Interviewer: The target is a TfoX/Sxy family protein from an Actinomycetes bacterium.

Target sequence: MTDEPEAYRRLVEALLASDPAVSEAQMMGMPSLKLGSKMFGGLTGGHLVLRIGRGRAGELIESGRAKPFDPSGRDRPMKDWAMFPEPDDDWLALAEEAKGQTL

Starting antibody Fv, numbered sequentially along each chain: VH: DVKLQESGGGLVQPGGSLKLSCAASGFTFSVDSMSWVRQTPEKRLEWVAYISGIGTVIYYPDTVKGRFTISRDNAKNTLYLQMNSLKEDTAMYYCARRVFSSGSSPGKEVWGAGTTVTVSS VL: DIQMTQSPSSLSASLGGKVTITCKASQDIYGYLAWYQHKPGKGPRLLIHYTSKLGPGIPSRFSGSGSGRDYSFSISNLEPEDIATYYCLQALPIRTFGGGTKLEIK

Predicted starting complex, target first:
Amino acid sequence: MTDEPEAYRRLVEALLASDPAVSEAQMMGMPSLKLGSKMFGGLTGGHLVLRIGRGRAGELIESGRAKPFDPSGRDRPMKDWAMFPEPDDDWLALAEEAKGQTL
Amino acid sequence: DVKLQESGGGLVQPGGSLKLSCAASGFTFSVDSMSWVRQTPEKRLEWVAYISGIGTVIYYPDTVKGRFTISRDNAKNTLYLQMNSLKEDTAMYYCARRVFSSGSSPGKEVWGAGTTVTVSS
Amino acid sequence: DIQMTQSPSSLSASLGGKVTITCKASQDIYGYLAWYQHKPGKGPRLLIHYTSKLGPGIPSRFSGSGSGRDYSFSISNLEPEDIATYYCLQALPIRTFGGGTKLEIK
């Protein structure tokens, strides 16, 4: 509970209220979000991570809006994911984009 | 230097159509979400359309849903609002850009100067 | 769509004073609530988002609080530049504004 930023909790509550296909899960201790059986987001080190598609992730990272998501730490970022370190109410719109890409 | 400039407003009859444009410069247009917001003659603000950076997430309130269409052409750095079946839609229309917080940069909104739409017989 | 009921519709207060404006949503909005300042001839200015988080460059004399359906916004140490109309906005995907509060300083 106290490990999650309040912004992540608000995001999850809004998503769960609006879409019955969304669920919370844990992936190796990481809070995660699923659409049906497919993971589209989660929380790593207090930062939101989203599976938002390679083209979109690349644009966001190149523009400085997001950072690479590298869970291995071996300079092997997951190219279809992006990391969002700063809480923002636009996290909801970004998560909706990620849901759309997961279809 | 971020700039947003609306155009395409004017006088239109009830039931008519009008297409607004918003030219954007000074930022990577495809990255940021965009919106249309209007101020009515009664000085109420209404958020009338939202579109995500690549255009895959779009929202409308019930007051305009089915009549208004937001779109963007990222190659031309231009946002559009197609307005059909106009009725109680007289307002100043603004385009707006949201820059969400990232790293050392706090979130910021940029607004255009607006374009006036008048629906009158 | 979520309806936002903002109170009061107008206020008059003295320089250096404090005012409080409230908004009530028709359903839970999970803290997705922002406050805007709007002056004639300018676009709206974001003051607060996420219920209580100050926007960039906004002084701490602006504050917000609330949860669920009930939210409030305060300006302390009122200055002449605070003459404006103030709006709440629920920031869920179908965004809706409150009706506005016109602030005058006497």

Designer: Every structure and binding effect we discuss is computed rather than measured.

Interviewer: The first trial is light-chain Y30T. What happens?

Designer: Predicted affinity falls. The CDR-L1 tyrosine lies against E13, A14 and A17 on a target helix. Threonine gives up that patch, hydrogen-bonding to target R10 instead, and the pose shifts. It is probably too short to cover the same surface.

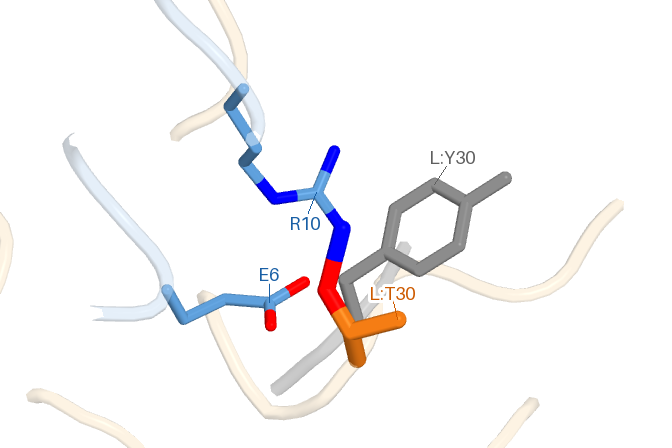
Light-chain Y30T near target E6 and R10, with the old binder overlaid on the new pose, the old side chain gray, the new orange and target residues blue. The close-ups each come from a single predicted structure, whose polar contacts are dashed; some don't hold up in repeat predictions, and the text doesn't count them.

Interviewer: What about heavy-chain Y59E + light-chain Y32A?

Designer: That is a poorer predicted binder. Y59 in CDR-H2 only grazes target E96, whereas Y32 in CDR-L1 rests against target R10, D89 and L92. Neither replacement keeps a steady contact, and the pose moves. I suspect the missing Y32 ring, but the changes aren't separated.

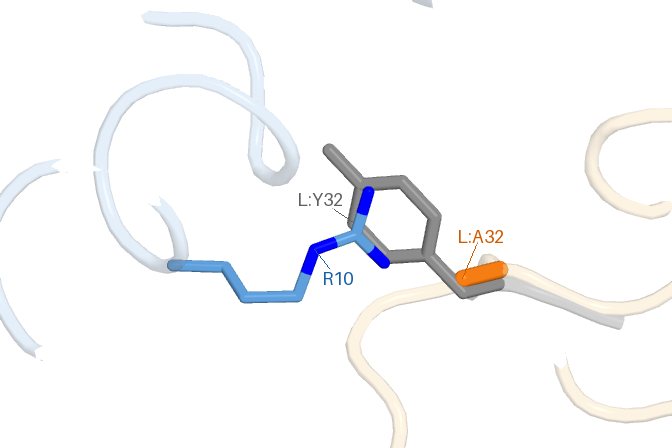
Light-chain Y32A near target R10, with the old binder overlaid on the new pose.

Interviewer: And light-chain Y30I?

Designer: Predicted affinity is about level, so we keep the starting design. Isoleucine loses target A17 but retains E13 and A14, and its backbone hydrogen-bonds to R10. Nonpolar bulk seems able to stand in for the ring.

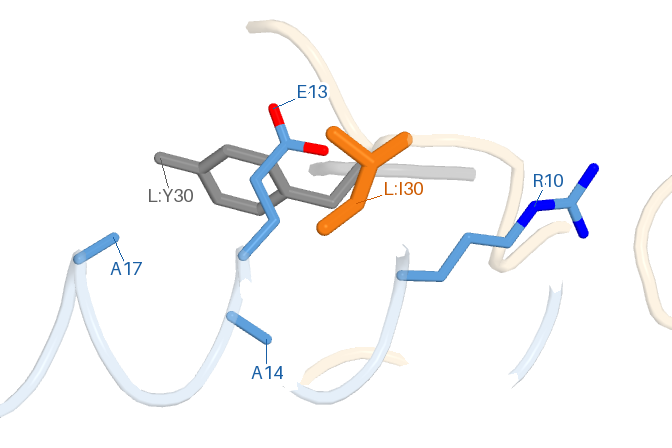
Light-chain Y30I with target R10, E13, A14 and A17.

Interviewer: How does heavy-chain S30F + light-chain Y50E fare?

Designer: It is inferior by the score, with no reliable placement on the target. S30 in CDR-H1 originally hydrogen-bonds to target R56 and E59, while Y50 in CDR-L2 touches target A7, R10 and D89. Glutamate might be repelled by D89, but either change could be responsible.

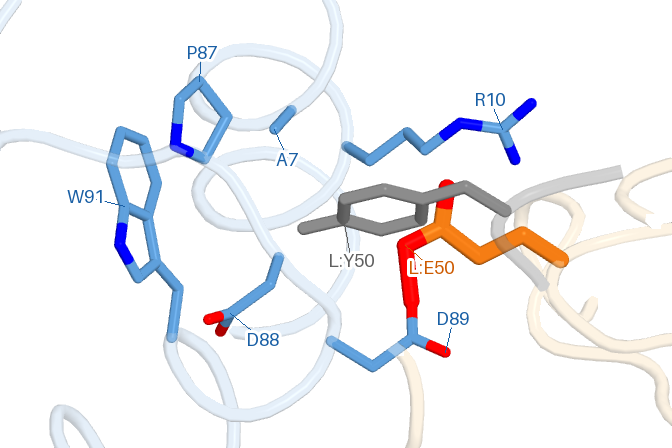
Light-chain Y50E with target A7, R10, P87, D88 and D89.

Interviewer: What does heavy-chain F100L do?

Designer: Predicted affinity rises, and this becomes the working design. The CDR-H3 phenylalanine sits among target L60, R65, F84, D88, D90 and L94. Leucine keeps R65, D88 and L94. A smaller, more flexible hydrophobe may fit more comfortably, though the contacts alone don't explain the gain.

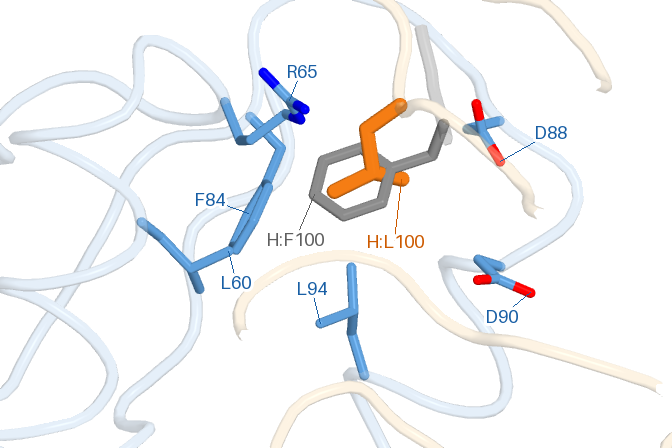
Heavy-chain F100L with target L60, R65, F84, D88, D90 and L94.

Interviewer: Next comes heavy-chain T28E + S52R.

Designer: Predicted affinity falls sharply, and the model can't settle on a pose. Beforehand, T28 in CDR-H1 has no steady contact and S52 in CDR-H2 touches target E97. Arginine could pair with that acid but might lack room. Neither change can be singled out.

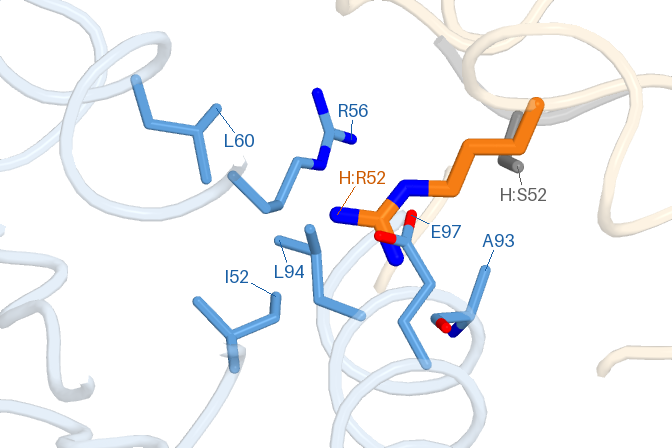
Heavy-chain S52R overlaid on the earlier design's pose, with target R56, A93, L94 and E97.

Interviewer: How about light-chain Y30H?

Designer: It makes a poorer predicted binder. Histidine leaves the target's E13, A14 and A17 patch and only brushes R10. Heavy-chain V31 also loses its backbone hydrogen bond to target R56. Taken with threonine and isoleucine, this suggests nonpolar coverage matters more than having a ring.

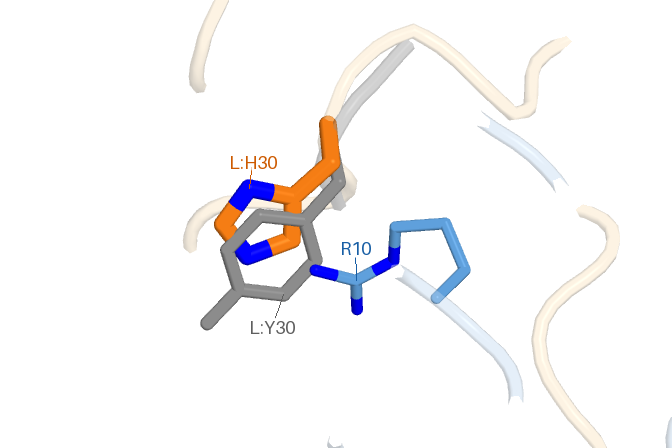
Light-chain Y30H near target R10, with the old binder overlaid on the new pose.

Interviewer: And light-chain Y32F?

Designer: It is superior by the score and joins F100L in the working design. Before this change, tyrosine contacts target R10 and L11, hydrogen-bonding to the L11 backbone. Phenylalanine drops that bond, keeps both neighbors and adds target D89. The ring apparently does the useful work, and the hydroxyl may not repay the cost of shedding water.

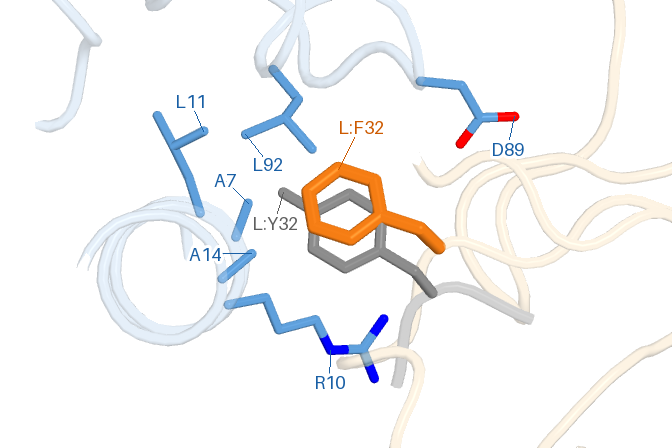
Light-chain Y32F with target R10, L11, D89 and L92.

Interviewer: What follows from light-chain F32T?

Designer: Predicted affinity falls a long way. Threonine reaches only target R10, losing L11 and D89, and CDR-H3 loses contacts with target G64, R65 and F84. A large side chain here probably helps seat the wider interface, which fits the earlier alanine result too.

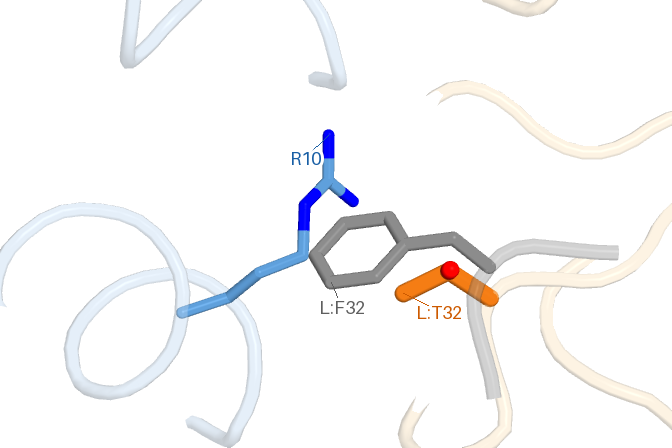
Light-chain F32T near target R10, with the old binder overlaid on the new pose.

Interviewer: What about heavy-chain S102A?

Designer: The score hardly moves, and the working design stands. This CDR-H3 serine hydrogen-bonds to the backbone of target G64 and touches R65. Alanine keeps only the R65 contact, so that bond looks dispensable.

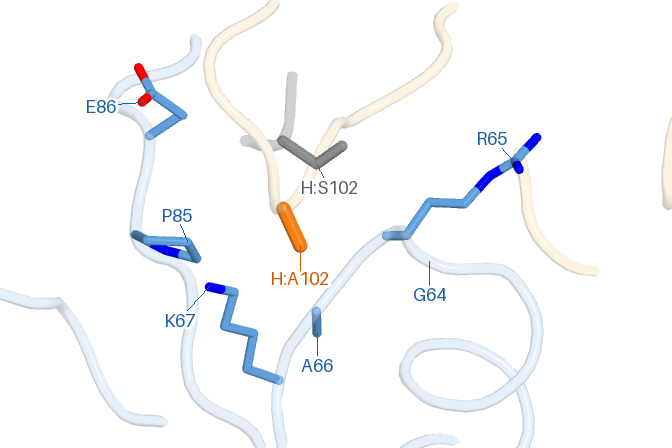
Heavy-chain S102A with target G64 and R65.

Interviewer: And heavy-chain V57T + R98L?

Designer: The pair is far inferior by the score and yields no trustworthy pose. V57 in CDR-H2 normally lies along target A93, E96 and E97, and R98 in CDR-H3 forms a salt bridge with target D88. Removing a positive charge from that acidic region is a plausible cause, though untested alone.

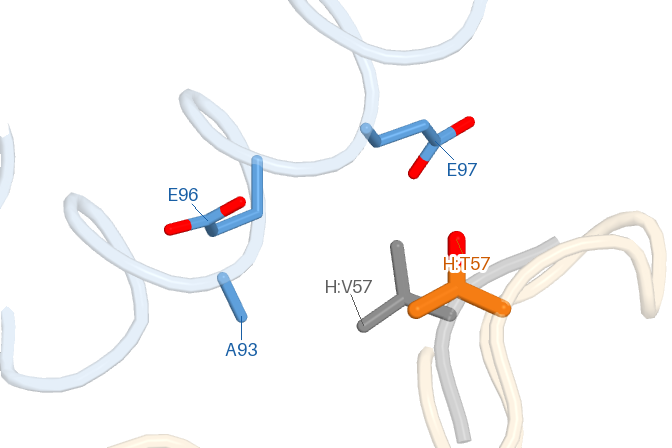
Heavy-chain V57T with target A93, E96 and E97.

Interviewer: Where does heavy-chain I54S + G103L land?

Designer: It is a better predicted binder, and both changes enter the working design. In CDR-H2, serine keeps isoleucine's contact with target R56 and adds a hydrogen bond to E97. In CDR-H3, leucine rests against target loop residues P85 and E86, which glycine merely skims. Heavy-chain S102 lets go of target G64 and R65. Either the new bond or the added packing could explain the gain.

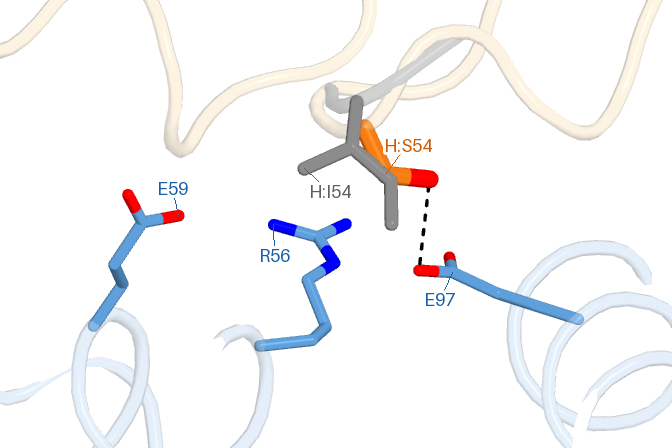
Heavy-chain I54S with target R56, E59 and E97.

Interviewer: What happens with heavy-chain S33E?

Designer: Predicted affinity falls steeply. The CDR-H1 serine hydrogen-bonds to target D90. Glutamate gains a salt bridge with target R65 but puts negative charge beside D90, and heavy-chain Y50 loses its hold on target D90 and A93. Repulsion and crowding likely outweigh the new bridge.

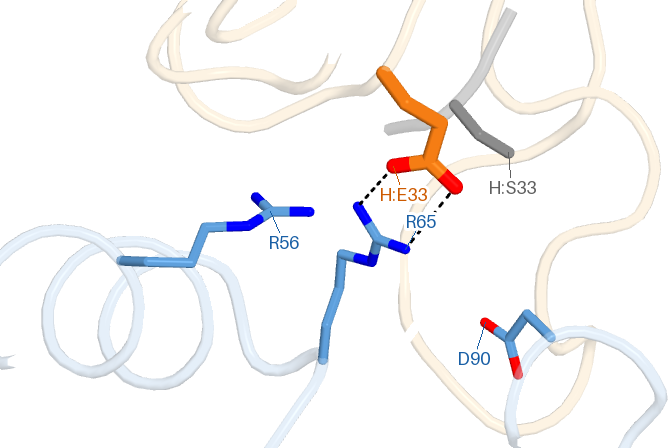
Heavy-chain S33E with target R56, R65 and D90.

Interviewer: And heavy-chain S101Y + light-chain Y50S?

Designer: That is a much poorer predicted binder. At CDR-H3 position 101, tyrosine touches target E86 and keeps the backbone bond to D88, but loses serine's other bonds to P87 and D88. At light-chain 50, serine hydrogen-bonds to target R10 and D89 but gives up the ring's packing against A7, R10 and P87. Lost coverage may matter, though the changes are confounded.

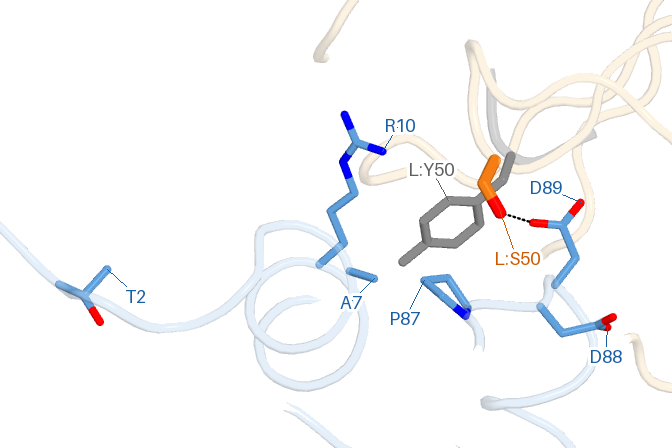
Light-chain Y50S with target A7, R10, P87 and D89.

Interviewer: How about heavy-chain S101G?

Designer: Predicted affinity holds roughly steady, so the working design keeps serine. Glycine loses the hydrogen bonds to target P87 and D88, while heavy-chain R98 gains a salt bridge to target D89, perhaps compensating. Losing serine's bonds thus seems insufficient to explain the previous trial.

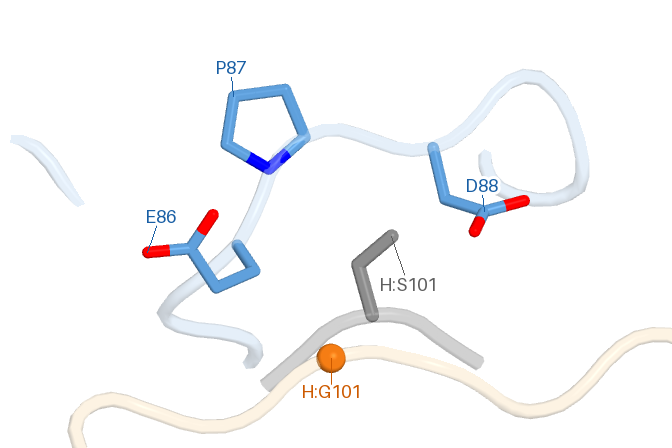
Heavy-chain S101G with target E86, P87 and D88.

Interviewer: Which design is best overall?

Designer: The one carrying heavy-chain I54S + F100L + G103L and light-chain Y32F. It is a far better predicted binder than the start, with a confidently modelled interface.

Final sequence: VH: DVKLQESGGGLVQPGGSLKLSCAASGFTFSVDSMSWVRQTPEKRLEWVAYISGSGTVIYYPDTVKGRFTISRDNAKNTLYLQMNSLKEDTAMYYCARRVLSSLSSPGKEVWGAGTTVTVSS VL: DIQMTQSPSSLSASLGGKVTITCKASQDIYGFLAWYQHKPGKGPRLLIHYTSKLGPGIPSRFSGSGSGRDYSFSISNLEPEDIATYYCLQALPIRTFGGGTKLEIK

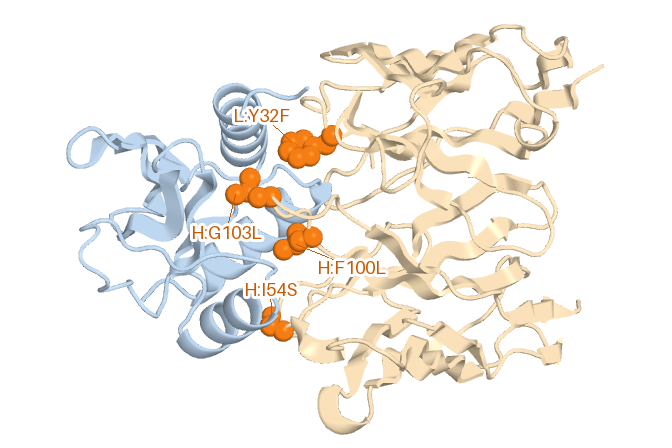
The final complex, with the target pale blue, the binder pale orange and side chains differing from the start as orange spheres.

Interviewer: What does this target want from a binder?

Designer: The predictions favor well-fitted nonpolar side chains: leucine at heavy-chain 100 against target F84 and L94, phenylalanine at light-chain 32 against target R10 and L11, and tyrosine or isoleucine at light-chain 30 over target E13 and A14. Serine at heavy-chain 54 and leucine at 103 are favored as a pair.

The target's acidic D88 to D90 stretch is met by heavy-chain S33, Y50 and R98 and light-chain Y50 and R95. Their hydroxyls, rings and positive charges look worth keeping, though only S33 is changed alone. The serine side chains at heavy-chain 101 and 102 each appear optional.

The predictions discourage glutamate beside target D90, small residues at light-chain 32, and threonine or histidine at light-chain 30, even when the change brings a new hydrogen bond or salt bridge.